How can a small helical protein cover a surface that mixes oily side chains, charged groups and exposed backbone? Burying the oily parts releases water, but every polar group buried alongside them needs a new partner. This site on the polymerase beta nucleotidyltransferase domain-containing protein poses that problem to an 81-residue minibinder.

Target sequence: MNRNALLDMLRSRVPDLMAIYAFGSRTQGTHGSQSDLDLAVLVAGYAEPLALWALSGELADVAQCPVDLLDLRAASTVMQYQIITTGMRWWARDAQAALYEAAILSEKTALDTARAGLLEDIDKRGHVYGR

Starting binder: MTEEEKRKLKRLIRFLLRLNKSLQDKYFEIAEERGDSYDEVIEEVEDYLVELFLSGELEEYFERAGWSKETLKQFFEEVEQ

Here is the predicted structure of the unmutated complex.
Amino acid sequence: MNRNALLDMLRSRVPDLMAIYAFGSRTQGTHGSQSDLDLAVLVAGYAEPLALWALSGELADVAQCPVDLLDLRAASTVMQYQIITTGMRWWARDAQAALYEAAILSEKTALDTARAGLLEDIDKRGHVYGR
Amino acid sequence: MTEEEKRKLKRLIRFLLRLNKSLQDKYFEIAEERGDSYDEVIEEVEDYLVELFLSGELEEYFERAGWSKETLKQFFEEVEQ
């Protein structure tokens, strides 16, 4: 797999590209030579789905393995969190990628806190109600 | 359908699922409830959606998730070739 060729193709073909992430089995040491290459792109807005799909096929020719391409901004917060915490940032245009990553971490923390607070409120009410 | 066609279809299905926040949220919740990984749940979902494709129901599934019929037809034309 030629990482630099993949980076060059992504940077030339994806409009407003801000960052590229690798994730999944290839970043966790559980892959074989034919394992999918999971890549996520961060762009200024949203990537155009048909163009992204076509590009994934072209990237597969360069990588000599299947390539699954994902628009990071279109993914759920849980998926975004997993990508930035367990994956590897292959490239970033500037500091804006790090700012977006910080926003993802903040959003995930808020999500986890809201869920924990709801469960604690139910428990407190159960004790009071029992009397 | 050939094994090559099935692999291409599963790859398209995964791509579409990964671009849809509501479906991702749903399957993350199912994985959590079952004590399974997201990837284990998604493999099961992909197999189910291949069956929907064979019965002509896959486009309707994604339409309910918010994809336009016109966009879906463009994606699935490539698979059917």

Every structure and outcome here reflects a computed view of the interface, not a laboratory measurement. Each trial alters the running best, initially the starting binder, and residues belong to the binder unless marked as the target's.

What happens with Arg18Lys in helix 1 and Glu32Arg in helix 2? The pair is predicted to weaken binding. Lys18 keeps the salt bridge to target Asp38 and adds one to target Asp68, but loses arginine's contact with target Phe23. Arg32 gives up the salt bridge to target Arg115, and like charges may repel there, though either substitution could be responsible.

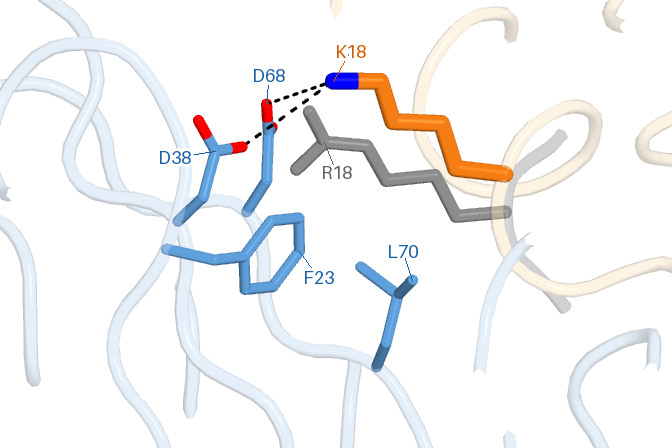
Arg18Lys is shown with the old side chain gray, the new one orange, and target Phe23, Asp38, Asp68 and Leu70 blue. In every panel, a dashed line is a polar contact in that particular model; the text goes by what most predictions agree on, which may be fewer bonds.

How does the binder fare with Phe15Asn in helix 1 and Gln24Lys in helix 2? It is expected to be a much weaker binder. Phe15 had rested against target Pro49, Leu52 and Trp53, while Gln24 hydrogen-bonded to the backbone of target Ser76. Small, polar asparagine probably suits that oily patch poorly, but the variant cannot be placed reliably, so its contacts are unknown.

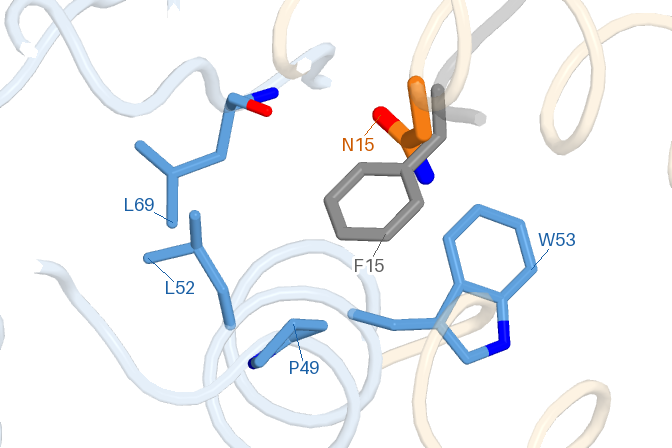
Phe15Asn is overlaid on the earlier pose beside target Pro49, Leu52 and Trp53.

What if helix 2 takes Lys26Phe and Phe28His? This is predicted to destabilize the complex greatly. Phe28 had nestled against target Val78, Met79 and Gln82. The more polar histidine keeps only the valine contact and hydrogen-bonds to target Ser76, as the binder shifts and Tyr38 leaves target Met79. Position 26 makes no lasting contact either way, so lost hydrophobic cover is the likelier cause.

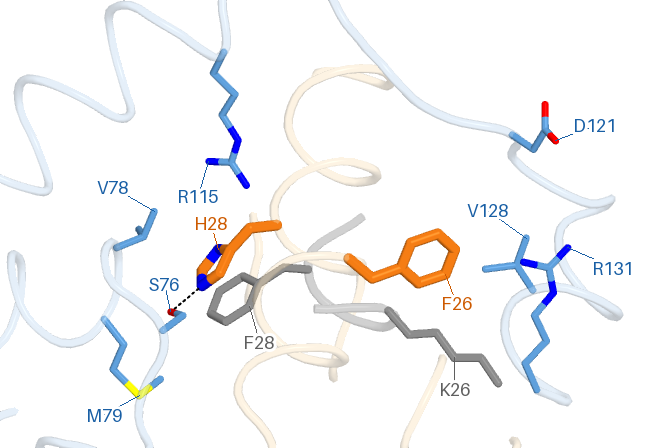
Phe28His and Lys26Phe appear with target Ser76, Val78, Met79 and Arg115.

And if Phe28His comes with Gln24Asn instead? The variant is predicted to bind more weakly. His28 again loses target Met79 and Gln82, while the shorter Asn24 touches target Ser76 without glutamine's backbone hydrogen bond. The recurring loss suggests that histidine is a poor substitute for phenylalanine here.

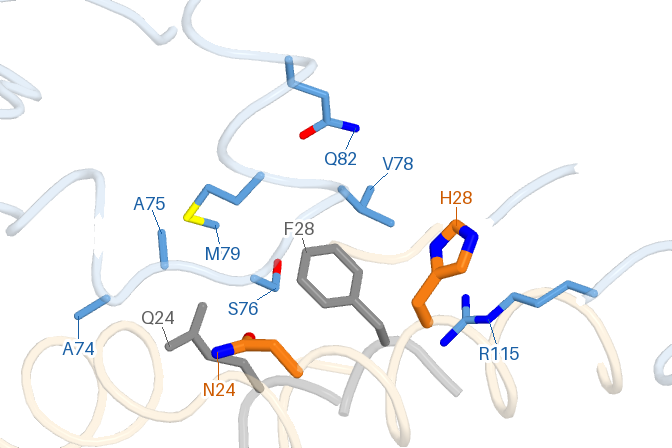
Phe28His and Gln24Asn are drawn with target Ser76, Val78, Met79 and Gln82.

What do Lys26Phe and Ile30Val do together in helix 2? They are predicted to weaken binding. Neither position holds a steady contact with the target, before or after. Gln24 slips off target Ala75, but the contacts offer little explanation.

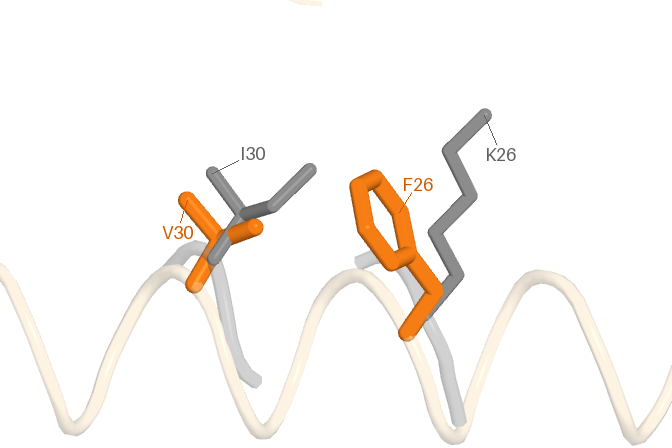
Lys26Phe and Ile30Val are shown with no target residue close enough to draw.

How about Arg14Gln in helix 1, Lys21Ala and Asp25Glu in helix 2, and Glu78Arg in helix 5? A weaker binder is expected. Neutral Gln14 loses the salt bridges to target Asp36 and Asp68, and Ala21 loses lysine's hydrogen bonds to the backbone of target Arg73 and Ala75. Arg78 drops the hydrogen bond to target Trp53, while position 25 stays peripheral. These polar losses probably add up.

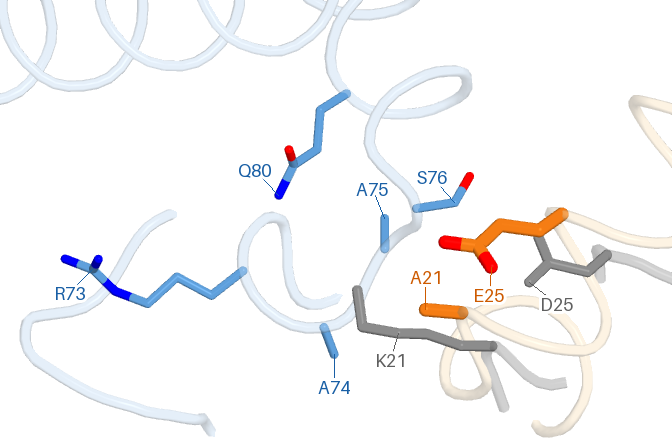
Lys21Ala and Asp25Glu appear beside target Arg73, Ala75 and Ser76.

What follows from Leu19Asn in helix 1 with Gln24Asn? The pair is predicted to strengthen binding and enters the running best. Leu19 had simply leaned on target Pro49 and Asp71, whereas Asn19 hydrogen-bonds to the backbone of target Leu69 and Asp71. Asn24 bonds to both backbone and side chain of target Ser76 and touches target Met79. Amides can donate and accept hydrogen bonds, which plausibly suits exposed backbone. Asn24 lacked these bonds alongside His28, so its value seems to depend on context.

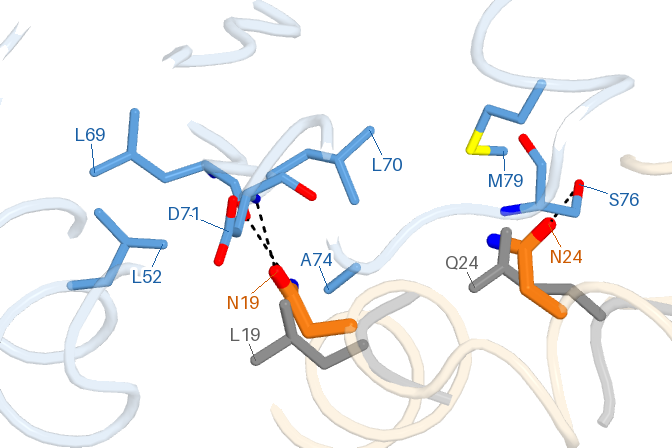
Gln24Asn and Leu19Asn are shown with target Leu69, Asp71, Ser76 and Met79.

Where do Arg18Gly, Asn24Glu, Tyr38Phe in helix 3 and Phe75Leu in helix 5 lead? Together they are predicted to destabilize the complex. Glycine has no side chain to pair with target Asp38, and Glu24 loses the hydrogen bonds to target Ser76. Phe38 only grazes target Met79, and Leu75 no longer reaches target Pro49. This trial cannot separate the effects.

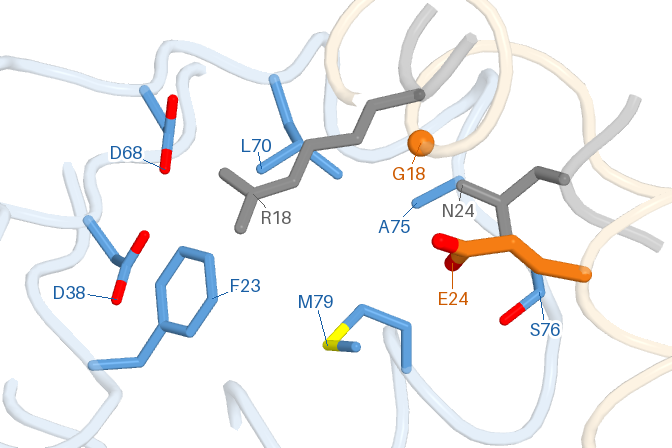
Arg18Gly and Asn24Glu are drawn with target Asp38, Ser76 and Met79.

What about Lys8Ser, Arg11Ala and Phe15His in helix 1, plus Phe28Ile? This variant is predicted to bind far more weakly. Lys8 had been marginal and Arg11 had touched target Pro66, while the phenylalanines covered the patches around target Trp53 and Met79. Replacing those rings is a plausible cause, though the new arrangement is too uncertain to interpret.

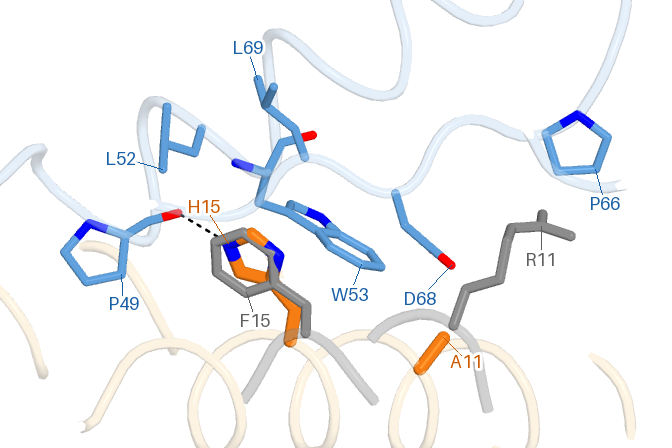
Phe15His and Arg11Ala appear with target Pro49, Leu52, Trp53 and Pro66.

How do Asn19Val and Asn24Ser compare with the running best? They are predicted to weaken binding sharply. Valine's side chain cannot hydrogen-bond to the backbone of target Leu69 and Asp71. The short serine still bonds to target Ser76, but loses its backbone and target Met79. This supports the inference that the asparagines' backbone bonds matter.

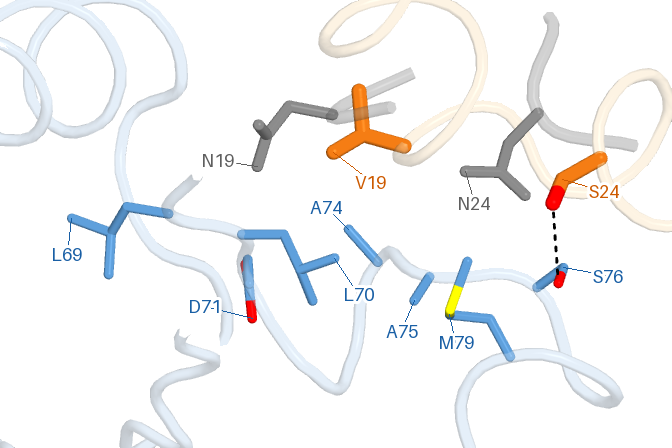
Asn19Val and Asn24Ser are shown beside target Leu69, Asp71 and Ser76.

What comes of Arg18Pro and Asp25Pro? A far weaker binder is expected. Arg18 had paired with target Asp38 and touched target Met79, whereas Asp25 only skimmed the surface. No dependable placement emerges for the variant. Proline lacks the backbone hydrogen that a helix needs, so it may distort helices 1 and 2.

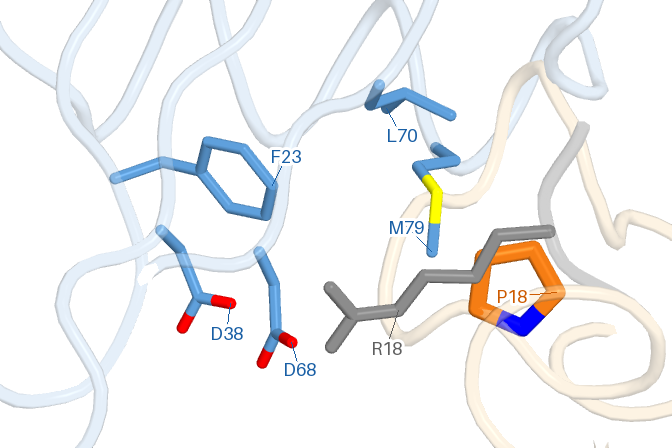
Arg18Pro is overlaid on the earlier pose near target Phe23, Asp38 and Met79.

What if Tyr48Glu in helix 3 accompanies Phe75Leu? The design is predicted to bind more tightly, and both substitutions join the running best. Position 48 has no stable target contact in either form. Leu75 keeps hydrophobic contact with target Leu50 and Trp53 but loses target Pro49, while Lys21 regains target Ala75. These contacts do not clearly explain the gain.

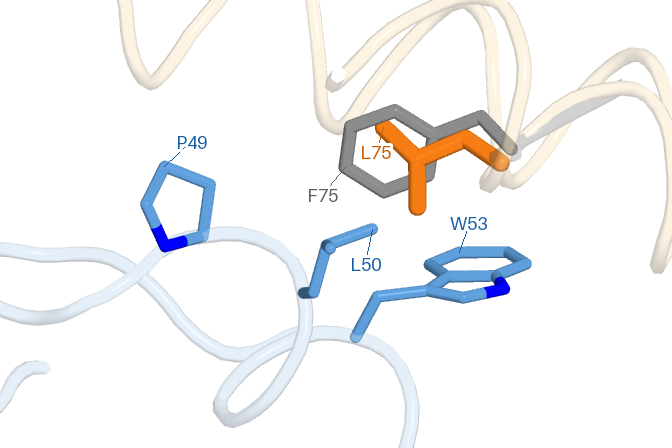
Phe75Leu is drawn with target Pro49, Leu50 and Trp53.

How does the complex respond to Arg18Ala, Phe28Glu, Tyr38Phe and Glu78Tyr? The set is predicted to destabilize it severely. Ala18 forfeits the salt bridge to target Asp38, and positions 18, 28 and 38 all release target Met79 as the binder moves. Tyr78 lies against target Trp53 without the former hydrogen bond. Putting charged Glu28 against oily target Val78 probably adds to the cost.

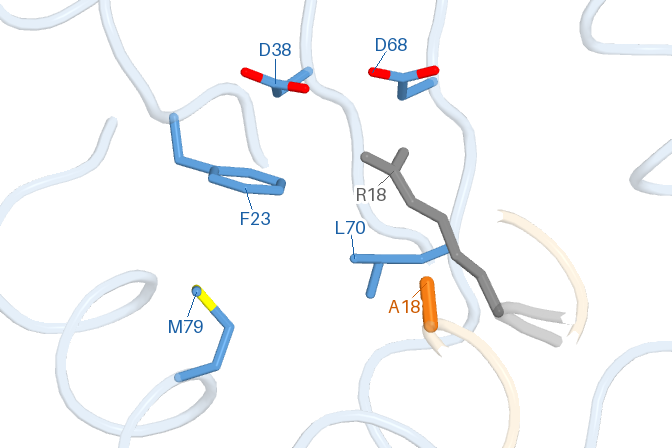
Arg18Ala appears with target Phe23, Asp38, Asp68 and Met79.

What is the effect of Leu12Tyr in helix 1, Asp25Ser, Glu32Gln and the loop substitution Trp67Ile? The result is predicted to bind much more weakly. Tyr12 retains contact with target Trp53, and position 25 remains marginal. Gln32 reduces the salt bridge with target Arg115 to a hydrogen bond, and the smaller Ile67 loses target Pro49. Either loss may matter, but neither is tested alone.

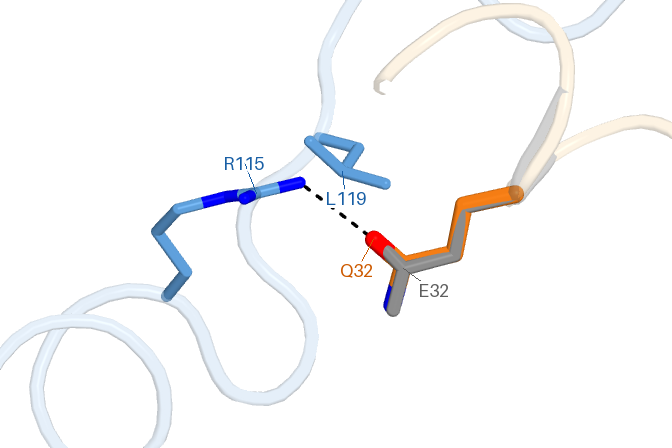
Glu32Gln is shown near target Arg115 and Leu119, with the old binder laid onto the new pose.

What happens when Arg11Ile joins Phe28His? The combination is predicted to weaken binding greatly. In the running best, Arg11 forms salt bridges with target Asp36 and Asp68 and bonds to the backbone of target Val67. Ile11 keeps only a contact with target Trp53. His28 again holds just target Val78, and the binder shifts, suggesting a poorer fit at both patches.

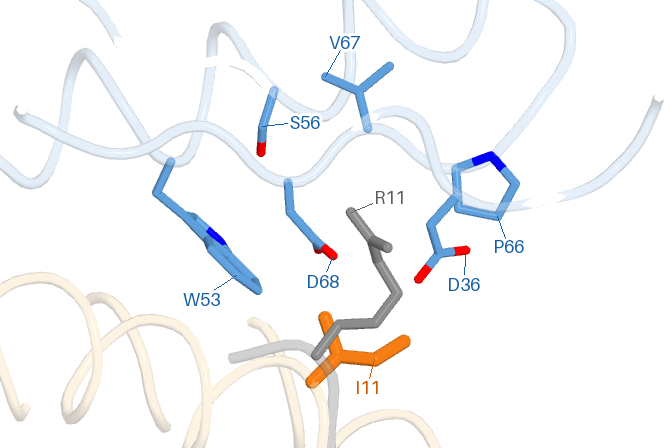
Arg11Ile is drawn with target Asp36, Trp53, Val67 and Asp68.

Where do Arg11Trp, Asp25Ala, Lys26Phe and Glu78Thr take the design? They are predicted to stabilize the complex, and all enter the running best. The binder shifts, and Trp11 trades arginine's salt bridges for broad contact with target Trp53, Ser56, Gly57, Ala60 and Val67. It also hydrogen-bonds to target Asp68 and the backbone of target Val67. Thr78 preserves the bond to target Trp53, while positions 25 and 26 make little or no contact. Tryptophan offers a wide face and a hydrogen-bond donor, both of which isoleucine and alanine lack. That may explain the gain, although no variant isolates it.

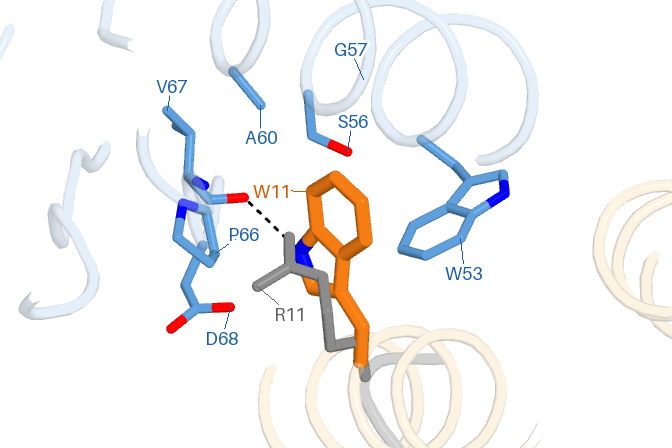
Arg11Trp appears with target Trp53, Ser56, Gly57, Ala60, Val67 and Asp68.

The overall best design carries Arg11Trp, Leu19Asn, Gln24Asn, Asp25Ala, Lys26Phe, Tyr48Glu, Phe75Leu and Glu78Thr. It is expected to be a much stronger binder than the start, and its interface is modelled with confidence.

Final binder: MTEEEKRKLKWLIRFLLRNNKSLNAFYFEIAEERGDSYDEVIEEVEDELVELFLSGELEEYFERAGWSKETLKQLFETVEQ

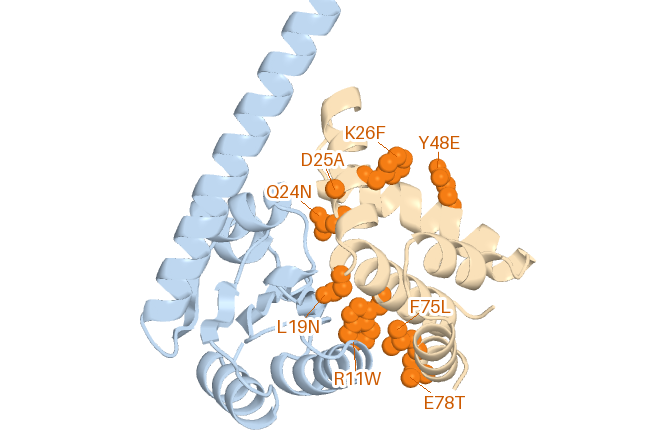
The whole final complex shows the target in pale blue, the binder in pale orange, and side chains that differ from the start as orange spheres.

For this target, the predictions favor hydrophobic anchors joined by well-matched polar groups. Trp11 and Phe15, supported by Leu12, Trp67 and Leu75, cover the helix bearing target Trp53, while Phe28 and Tyr38 cover the patch around target Met79. Asparagines at 19 and 24 and lysine at 21 supply hydrogen bonds to exposed target backbone, and a polar residue at 78 partners target Trp53. Arginines at 14 and 18 meet target Asp36, Asp38 and Asp68, and Glu32 pairs with target Arg115.

The predictions disfavor smaller or more polar replacements for Phe15 and Phe28, prolines within the interface helices, and removing salt bridges or backbone hydrogen bonds without new contacts in return. Because every trial combines substitutions, these preferences are best supported where the same pattern recurs.